Binder design against a BIG2 domain-containing protein

A lone aspartate was the only charged residue at this site on a BIG2 domain-containing protein from a Phycisphaerae bacterium. Around it lay strands and loops rich in serine, threonine and small nonpolar residues. The binder was a helical miniprotein of 94 residues. All complexes were modeled, so both the structures and the binding outcomes were predictions, not measurements.

Target sequence: MEFNMSVRDTVILTGKLSISLNGELVRETKNLVVTAGKTWIAARMKDTSTVMTHMGVGTGTTAAVIANTDLETVTGARLALSVSGGTPVANVITYAATFPAGAHTAAITEAGIFTAVTSGTMLARTVFTVVNKGASDSMTISWDVTIS

Starting binder: SSEDEQLRDLLSSVKEVLEPMKKLIKSGKPEAEGEIKVLIRIKKRQIKALKKYAGDNEVYDILVRYAEHAEKKGDYEAYVKAVEMIVALMEAKL

Computed backbone of the complex, before any changes:
């Protein structure tokens, strides 16, 4: 392709987050893969960083920006993903975690995916219309990242 | 072959997801159902991807419909069994 024009080849990372309360879908929204997440992808091509292992939630409402490295207002501890490293199928990888009853009781407005229980690298952050998680609610968040 | 390697990787991933799903089913906790449903959504994606390698296979299609029926009835033990049978069928192609 050096013969006449440069060939432009772009890869788009898009995400879809689904939130269920007590087994019922209550929210679907798009997410933002952050700059630190793109850096992590490059590291994974060399196999030099750990996989995504944890998901966190919070009550911050400021829109996600590519410079984000953490949640704005963290609620409770990050929880381990249902499958450490996520589950890729073709060009989509899914990360999921469940926030059980008795924990993370708050007006949840944001979520993030991380390589560790603390610190580590954020792949993506989503800010969404509030999901009011009561003390008796179990909240499952499923996060699809599509590479197209 | 490259297709065999891709199928082997996909089957490994299918089995990896089944393990936490089995644990959730055995727990009997009411809160497990939300997570089971998410794992089933992943399984549906995996089964759709497996179809490429199964081709026109009546046994495969019957097992998929059986899994769908089990899901609709909330019979997650039967769902797991159906998926395990799909795995065994596809492993025979390797």
């Amino acid at each position: 392709m050096e013969f006449n024009m440069s060939v432009r080849d772009t890869v788009i990372l898009t995400g879809k987050l689904s939130i269920s309360l007590n087994g019922e879908l209550v929210r679907e929204t798009k997410n933002l893969v952050v700059t630190a997440g793109k850096t992590w992808i490059a590291a994974r091509m060399k196999d030099t960083s750990t996989v995504m292992t944890h998901m966190g939630v919070g009550t911050g409402t400021t829109a996600a920006v590519i410079a984000n490295t953490d949640l704005e207002t963290v609620t409770g501890a990050r929880l381990a993903l249902s499958v450490s490293g996520g589950t890729p199928v073709a060009n989509v990888i899914t990360y999921a975690a469940t926030f059980p009853a008795g924990a993370h009781t708050a007006a949840i407005t944001e979520a993030g995916i991380f390589t560790a229980v603390t610190s580590g690298t954020m792949l993506a952050r989503t800010v969404f219309t509030v999901v009011n998680k009561g003390a008796s609610d179990s909240m499952t968040i499923s996060w699809d990242v599509t590479i197209s | 072959s490259s297709e065999d390697e891709q199928l082997r990787d996909l089957l490994s991933s299918v089995k990896e997801v089944l393990e936490p799903m089995k644990k959730l089913i055995k727990s009997g906790k009411p809160e497990a159902e939300g997570e089971i449903k998410v794992l089933i959504r992943i399984k549906k994606r995996q089964i759709k991807a497996l179809k490429k390698y199964a081709g026109d296979n009546e046994v495969y299609d019957i097992l998929v419909r059986y899994a769908e029926h089990a899901e609709k009835k909330g019979d997650y033990e039967a769902y797991v069994k159906a998926v395990e049978m799909i795995v065994a069928l596809m492993e025979a192609k390797l």

At the start, binder helix 2 supplied most of the interface. Its R41 and R45 formed salt bridges with the aspartate, target D144, and hydrogen bonds to target S142 and T94, respectively. Binder V38 and I42 rested on the strands, while helix 1 reached target V83 and T87 through E16 and V17. Each candidate was built on the running best and compared with it. All mutations were in the binder.

The first candidate, G34S with V38E in helix 2, was disfavored by the calculation. Binder G34 had grazed target G23 and T140, and V38 had packed against target T140 and S142. The variant had no reliable pose, but a charge in place of a packed valine may have been costly to bury.

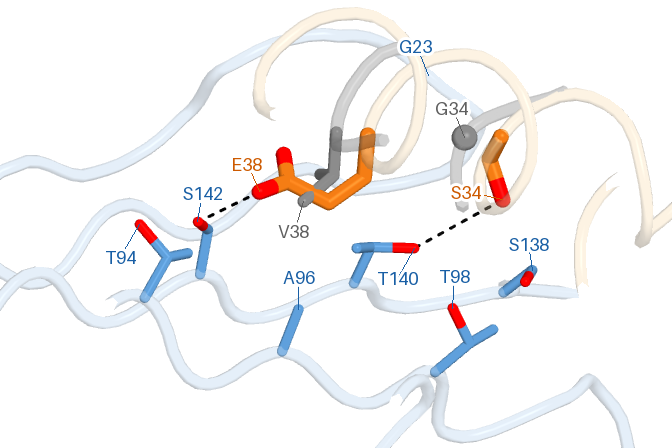
G34S and V38E near target G23, T140 and S142, with old side chains in gray, new ones in orange and target residues in blue. Throughout, dashed lines are the polar contacts of just the one model drawn; the discussion ignores those that don't recur across predictions.

V38N and L39Y, neighbors in helix 2, were predicted to weaken binding. Asparagine put a polar amide where valine had met target T140 and S142, and tyrosine enlarged a residue that had only brushed target S82. The model could not place this binder with confidence, and either change could have been responsible.

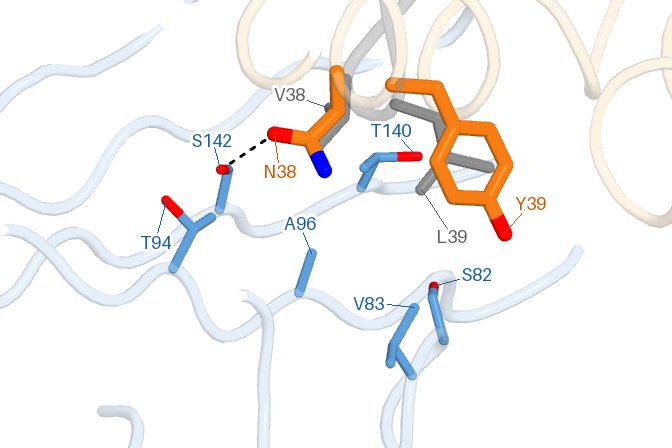
V38N and L39Y with target S82, V83, T140 and S142.

With K37S and I42N in helix 2, the binder was less likely to bind, by the model. Binder K37 had hydrogen-bonded to the backbone of target G23, and I42 had lain against target T87 and T94. No dependable pose emerged. Serine probably lacked lysine's reach, while asparagine offered little nonpolar surface to the threonine methyl groups.

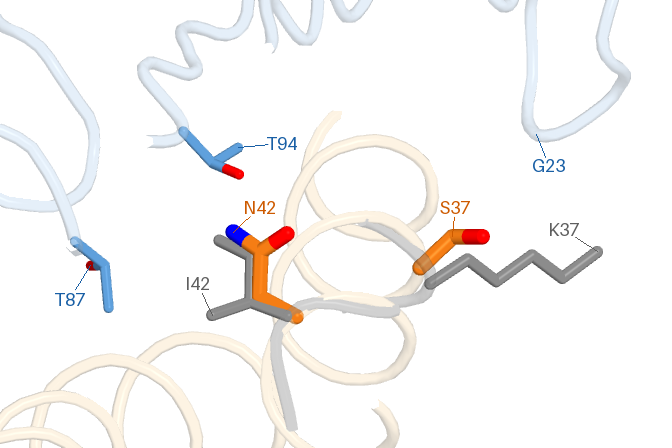
K37S and I42N overlaid on the earlier design's pose, with target G23, T87 and T94.

The calculation disfavored E35D with I42F, also in helix 2. Binder E35 had made hydrogen bonds to target S82 and T98, which a shorter aspartate might not span. Phenylalanine may have been too bulky for isoleucine's place by target T87 and T94, though the uncertain pose left both ideas untested.

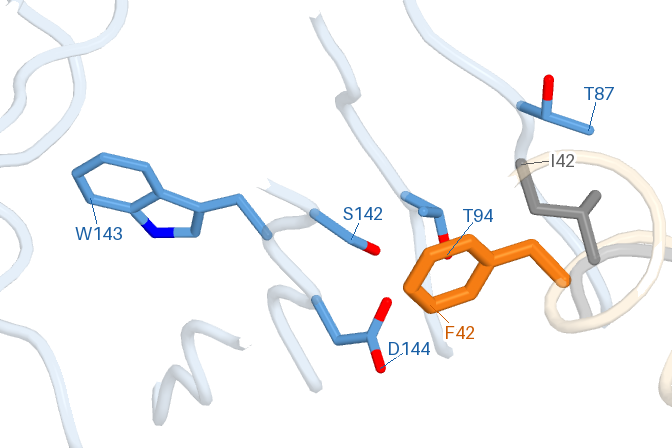
I42F overlaid on the earlier design's pose, with target T87, T94, S142 and D144.

E31F and V38L in helix 2 were predicted to weaken binding. Binder E31 had rested against target S138, and the new pose was too uncertain to read. Leucine kept position 38 nonpolar, so valine's compact shape may have mattered, but the accompanying phenylalanine could equally have been the cause. The starting design remained the running best.

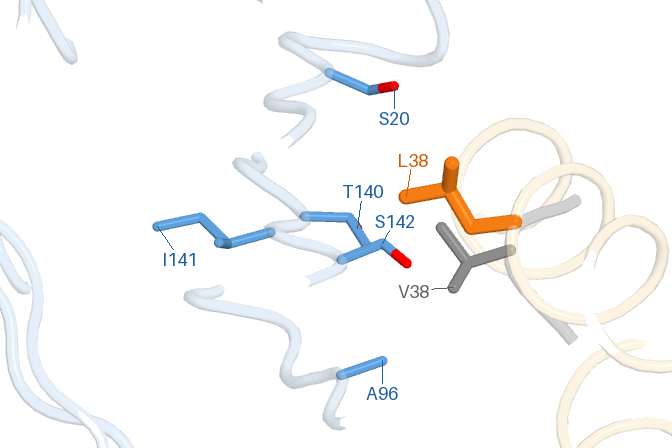
V38L with target A96, T140 and S142.

S13H and M21L, both in helix 1, were predicted to strengthen binding greatly. Binder S13 had hardly reached target T87 and P88, whereas histidine packed against P88, plausibly because its flat ring suited the proline ring. Position 21 had no steady target contact before or after. Binder E31 also gained a backbone hydrogen bond to target S138. Both mutations were carried forward in the new running best.

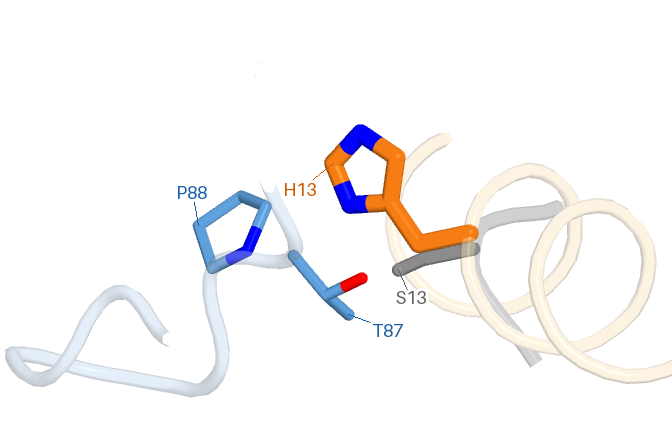
S13H with target T87 and P88.

E16W in helix 1 and E35Q in helix 2 left the binder far less likely to bind, by the model. Tryptophan added much bulk where binder E16 had packed on target V83. Glutamine kept the length of binder E35 but changed the hydrogen bonding offered to target S82 and T98. Without a trustworthy pose, the effects could not be separated.

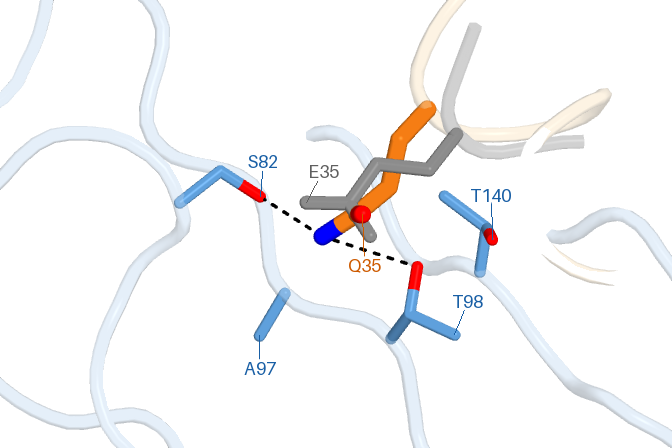
E35Q with target S82, T98 and T140.

The next candidate combined H13S in helix 1 with Y60F in helix 3, and the calculation disfavored it. Restoring serine reduced the packing on target P88 to a glancing contact with T87 and P88. Neither residue at binder position 60 steadily touched the target. This supported a role for the histidine, although Y60F might have acted through the fold.

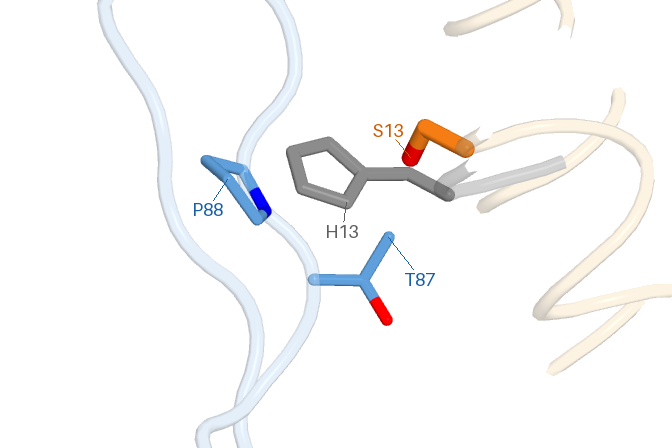
H13S with target T87 and P88.

For I42M and Q46N in helix 2, the prediction was much weaker binding. Binder I42 had packed on target T87 and T94, and Q46 on target V89. The variant could not be confidently positioned. Flexible methionine may have fitted the threonines less well than branched isoleucine, and asparagine may have fallen short of the valine.

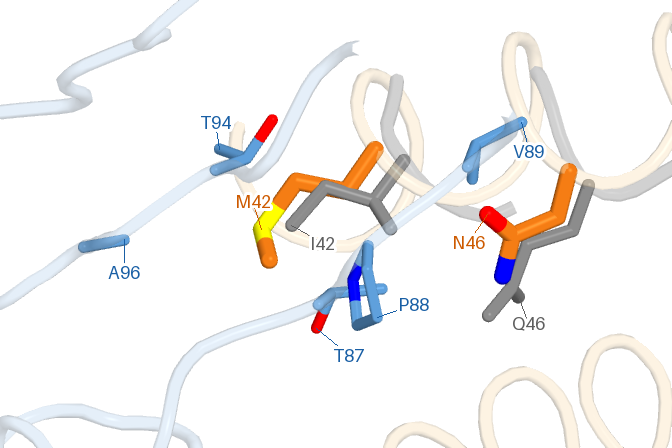
I42M and Q46N with target T87, V89 and T94.

P20H in helix 1 with E31Y in helix 2 was disfavored by the calculation. Where proline had made only light contact, histidine hydrogen-bonded to the backbone of target S82 and packed on target V83. Tyrosine kept the backbone hydrogen bond to target S138 and added packing on S138 and P100. These richer contacts did not explain the result.

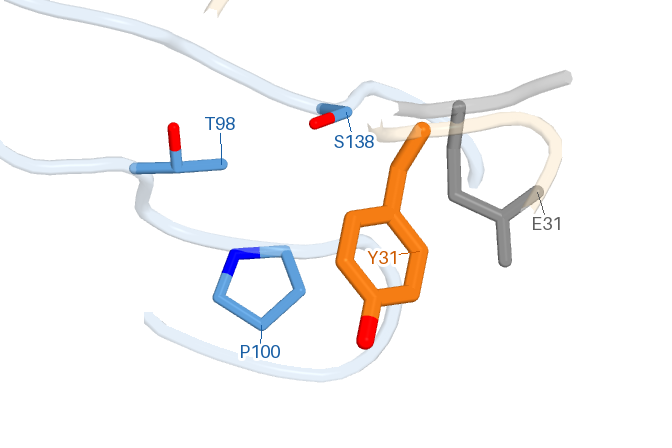
E31Y with target T98, P100 and S138.

Pairing P20K in helix 1 with G34Y in helix 2 was predicted to weaken binding. Lysine merely skimmed target S82, while tyrosine packed on target N22, G23 and S138, far beyond glycine's slight contact. However, hydrogen bonds were lost from binder E31 to target S138, binder E35 to target T98 and binder K37 to target G23. The large ring may have nudged helix 2 out of place.

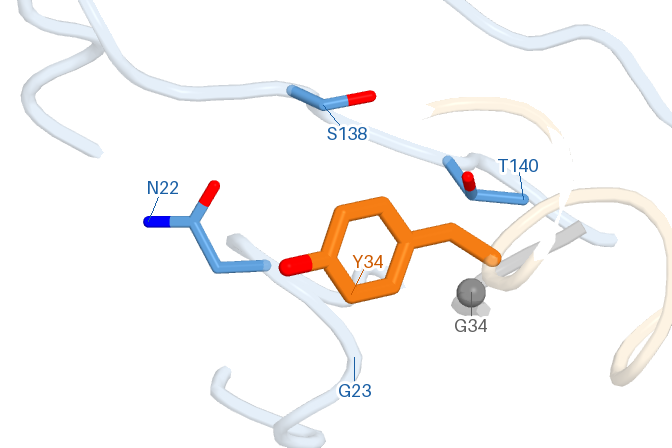
G34Y with target N22, G23, S138 and T140.

E35M and A49I in helix 2 left predicted binding about unchanged, and the running best stayed. Methionine gave up glutamate's hydrogen bonds but packed across target S82, A96, A97, T98 and T140. Isoleucine, like alanine, only grazed target V89, now along with A90, and binder V38 lost its packing on target T140. Nonpolar contact at position 35 seemed able to offset the lost polar bonds.

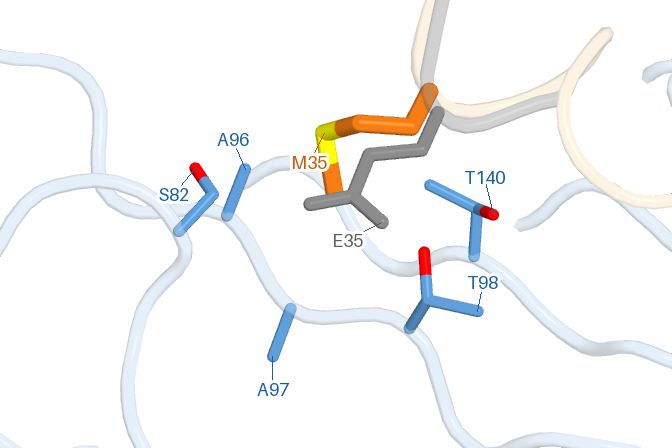
E35M with target S82, A96, A97, T98 and T140.

The calculation strongly disfavored H13Y with E16M in helix 1. These replaced the binder residues that had packed on target P88 and V83, and no reliable pose remained. Tyrosine may have been too long for histidine's spot, but the loss of E16 was an equally possible cause.

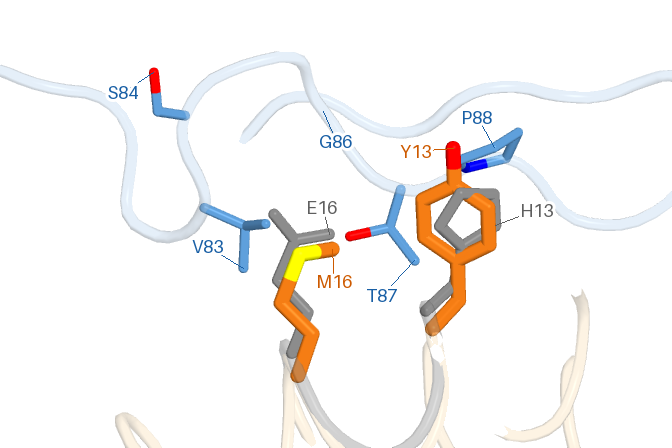
H13Y and E16M with target V83, T87 and P88.

With E31D in helix 2 and V83A in helix 4, the binder was more likely to bind, by the model. Aspartate kept the backbone hydrogen bond to target S138 and also packed against it, suggesting that a shorter acid fitted this loop well. Binder position 83 had no steady target contact in either form, though an indirect effect was possible. The pair became part of the running best.

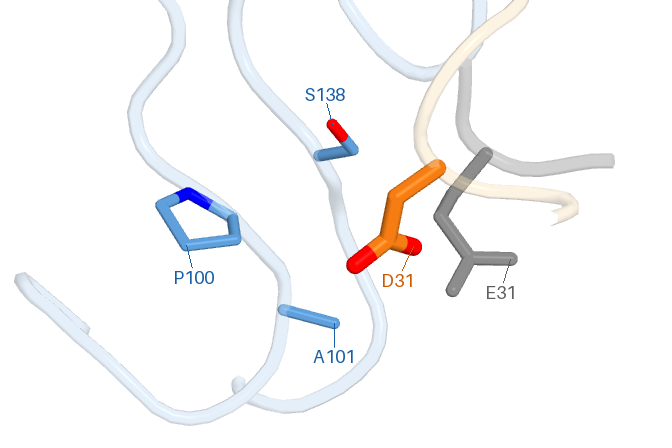
E31D with target P100, A101 and S138.

V17P and P20V in helix 1 were predicted to weaken binding. The new proline packed on target V83 as well as valine's old partner T87, and position 20 still only brushed target S82 and V83. Binder D31 gained packing on target P100, and binder Q46 on target V89. Yet binder E35 lost packing on target T98 and a backbone hydrogen bond to target T140, and binder V38 lost packing on T140. Proline, which lacks a backbone NH, may have bent helix 1 and shifted the fit.

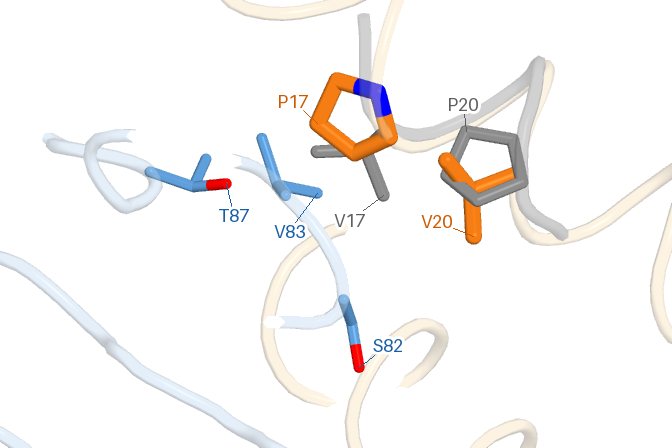
V17P and P20V with target S82, V83 and T87.

Another candidate joined V17P to K26A in helix 1 and was heavily disfavored by the calculation. Binder V17 had packed on target T87, whereas K26 had no steady target contact. The pose was unresolved, but the proline shared with the previous candidate again suggested a disturbed helix.

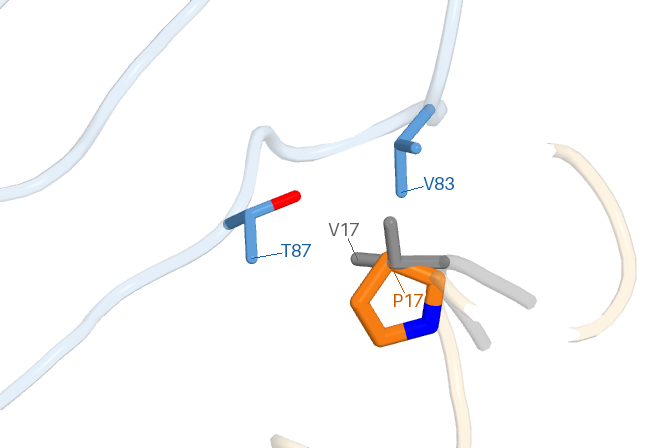
V17P with target V83 and T87.

P20V in helix 1 with E33L in helix 2 was favored by the calculation. Valine made the same faint contacts with target S82 and V83 as proline. Leucine packed on target G23, which glutamate had not steadily touched, probably because glycine left exposed backbone for a nonpolar side chain to cover. Removing proline might also have steadied helix 1, so neither mutation earned sole credit. Both entered the running best.

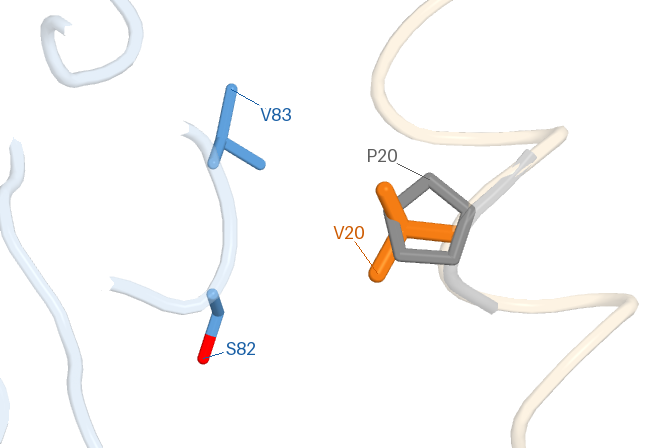
P20V with target S82 and V83.

V17T in helix 1 and R45I in helix 2 made binding less likely, by the model. Threonine preserved valine's packing on target T87. Isoleucine kept arginine's packing on target V89 but lost its hydrogen bond to target T94 and salt bridge with target D144. Those losses were the likeliest explanation, although V17T was not tested alone.

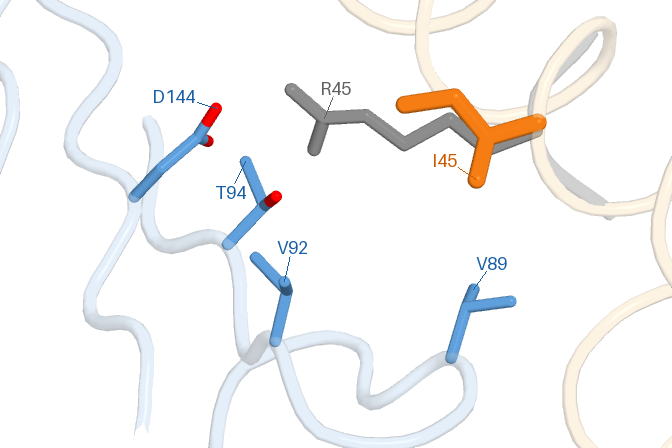
R45I with target V89, V92, T94 and D144.

The best design overall carried S13H, P20V, M21L, E31D, E33L and V83A. It had a confidently modeled interface and was predicted to bind far better than the start.

Final binder: SSEDEQLRDLLSHVKEVLEVLKKLIKSGKPDALGEIKVLIRIKKRQIKALKKYAGDNEVYDILVRYAEHAEKKGDYEAYVKAAEMIVALMEAKL

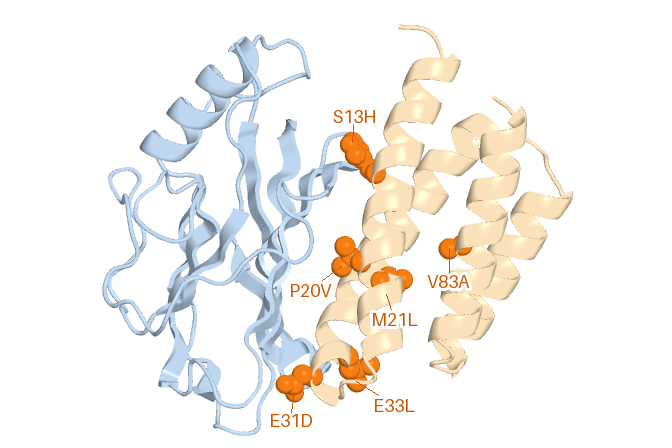
The final complex, with the target in pale blue, the binder in pale orange and the side chains that differ from the start as orange spheres.

For this target, the predictions favored a binder whose helix 2 held compact, branched nonpolar residues against the strands: V38 on target S142 and I42 on target T87 and T94. Long polar side chains surrounded them. Binder R45 paired with target D144 and T94, while R41 hydrogen-bonded to target S142, and K37 to the backbone of target G23. Position 35 accepted glutamate for hydrogen bonds to target S82 and T98 or, in one candidate, methionine for packing.

At the edges, the favored design placed H13 on target P88, E16 on target V83, V17 on target T87 and L33 on target G23. Its short acid D31 met target S138 and hydrogen-bonded to the backbone of target A101. The predictions argued against proline at binder position 17, aromatic rings at 31 or 34, the replacements tried at 16, 38 and 42, and giving up the arginine at 45. Since mutations came in pairs, each of these preferences remained an inference, and extra contacts alone did not ensure stronger predicted binding.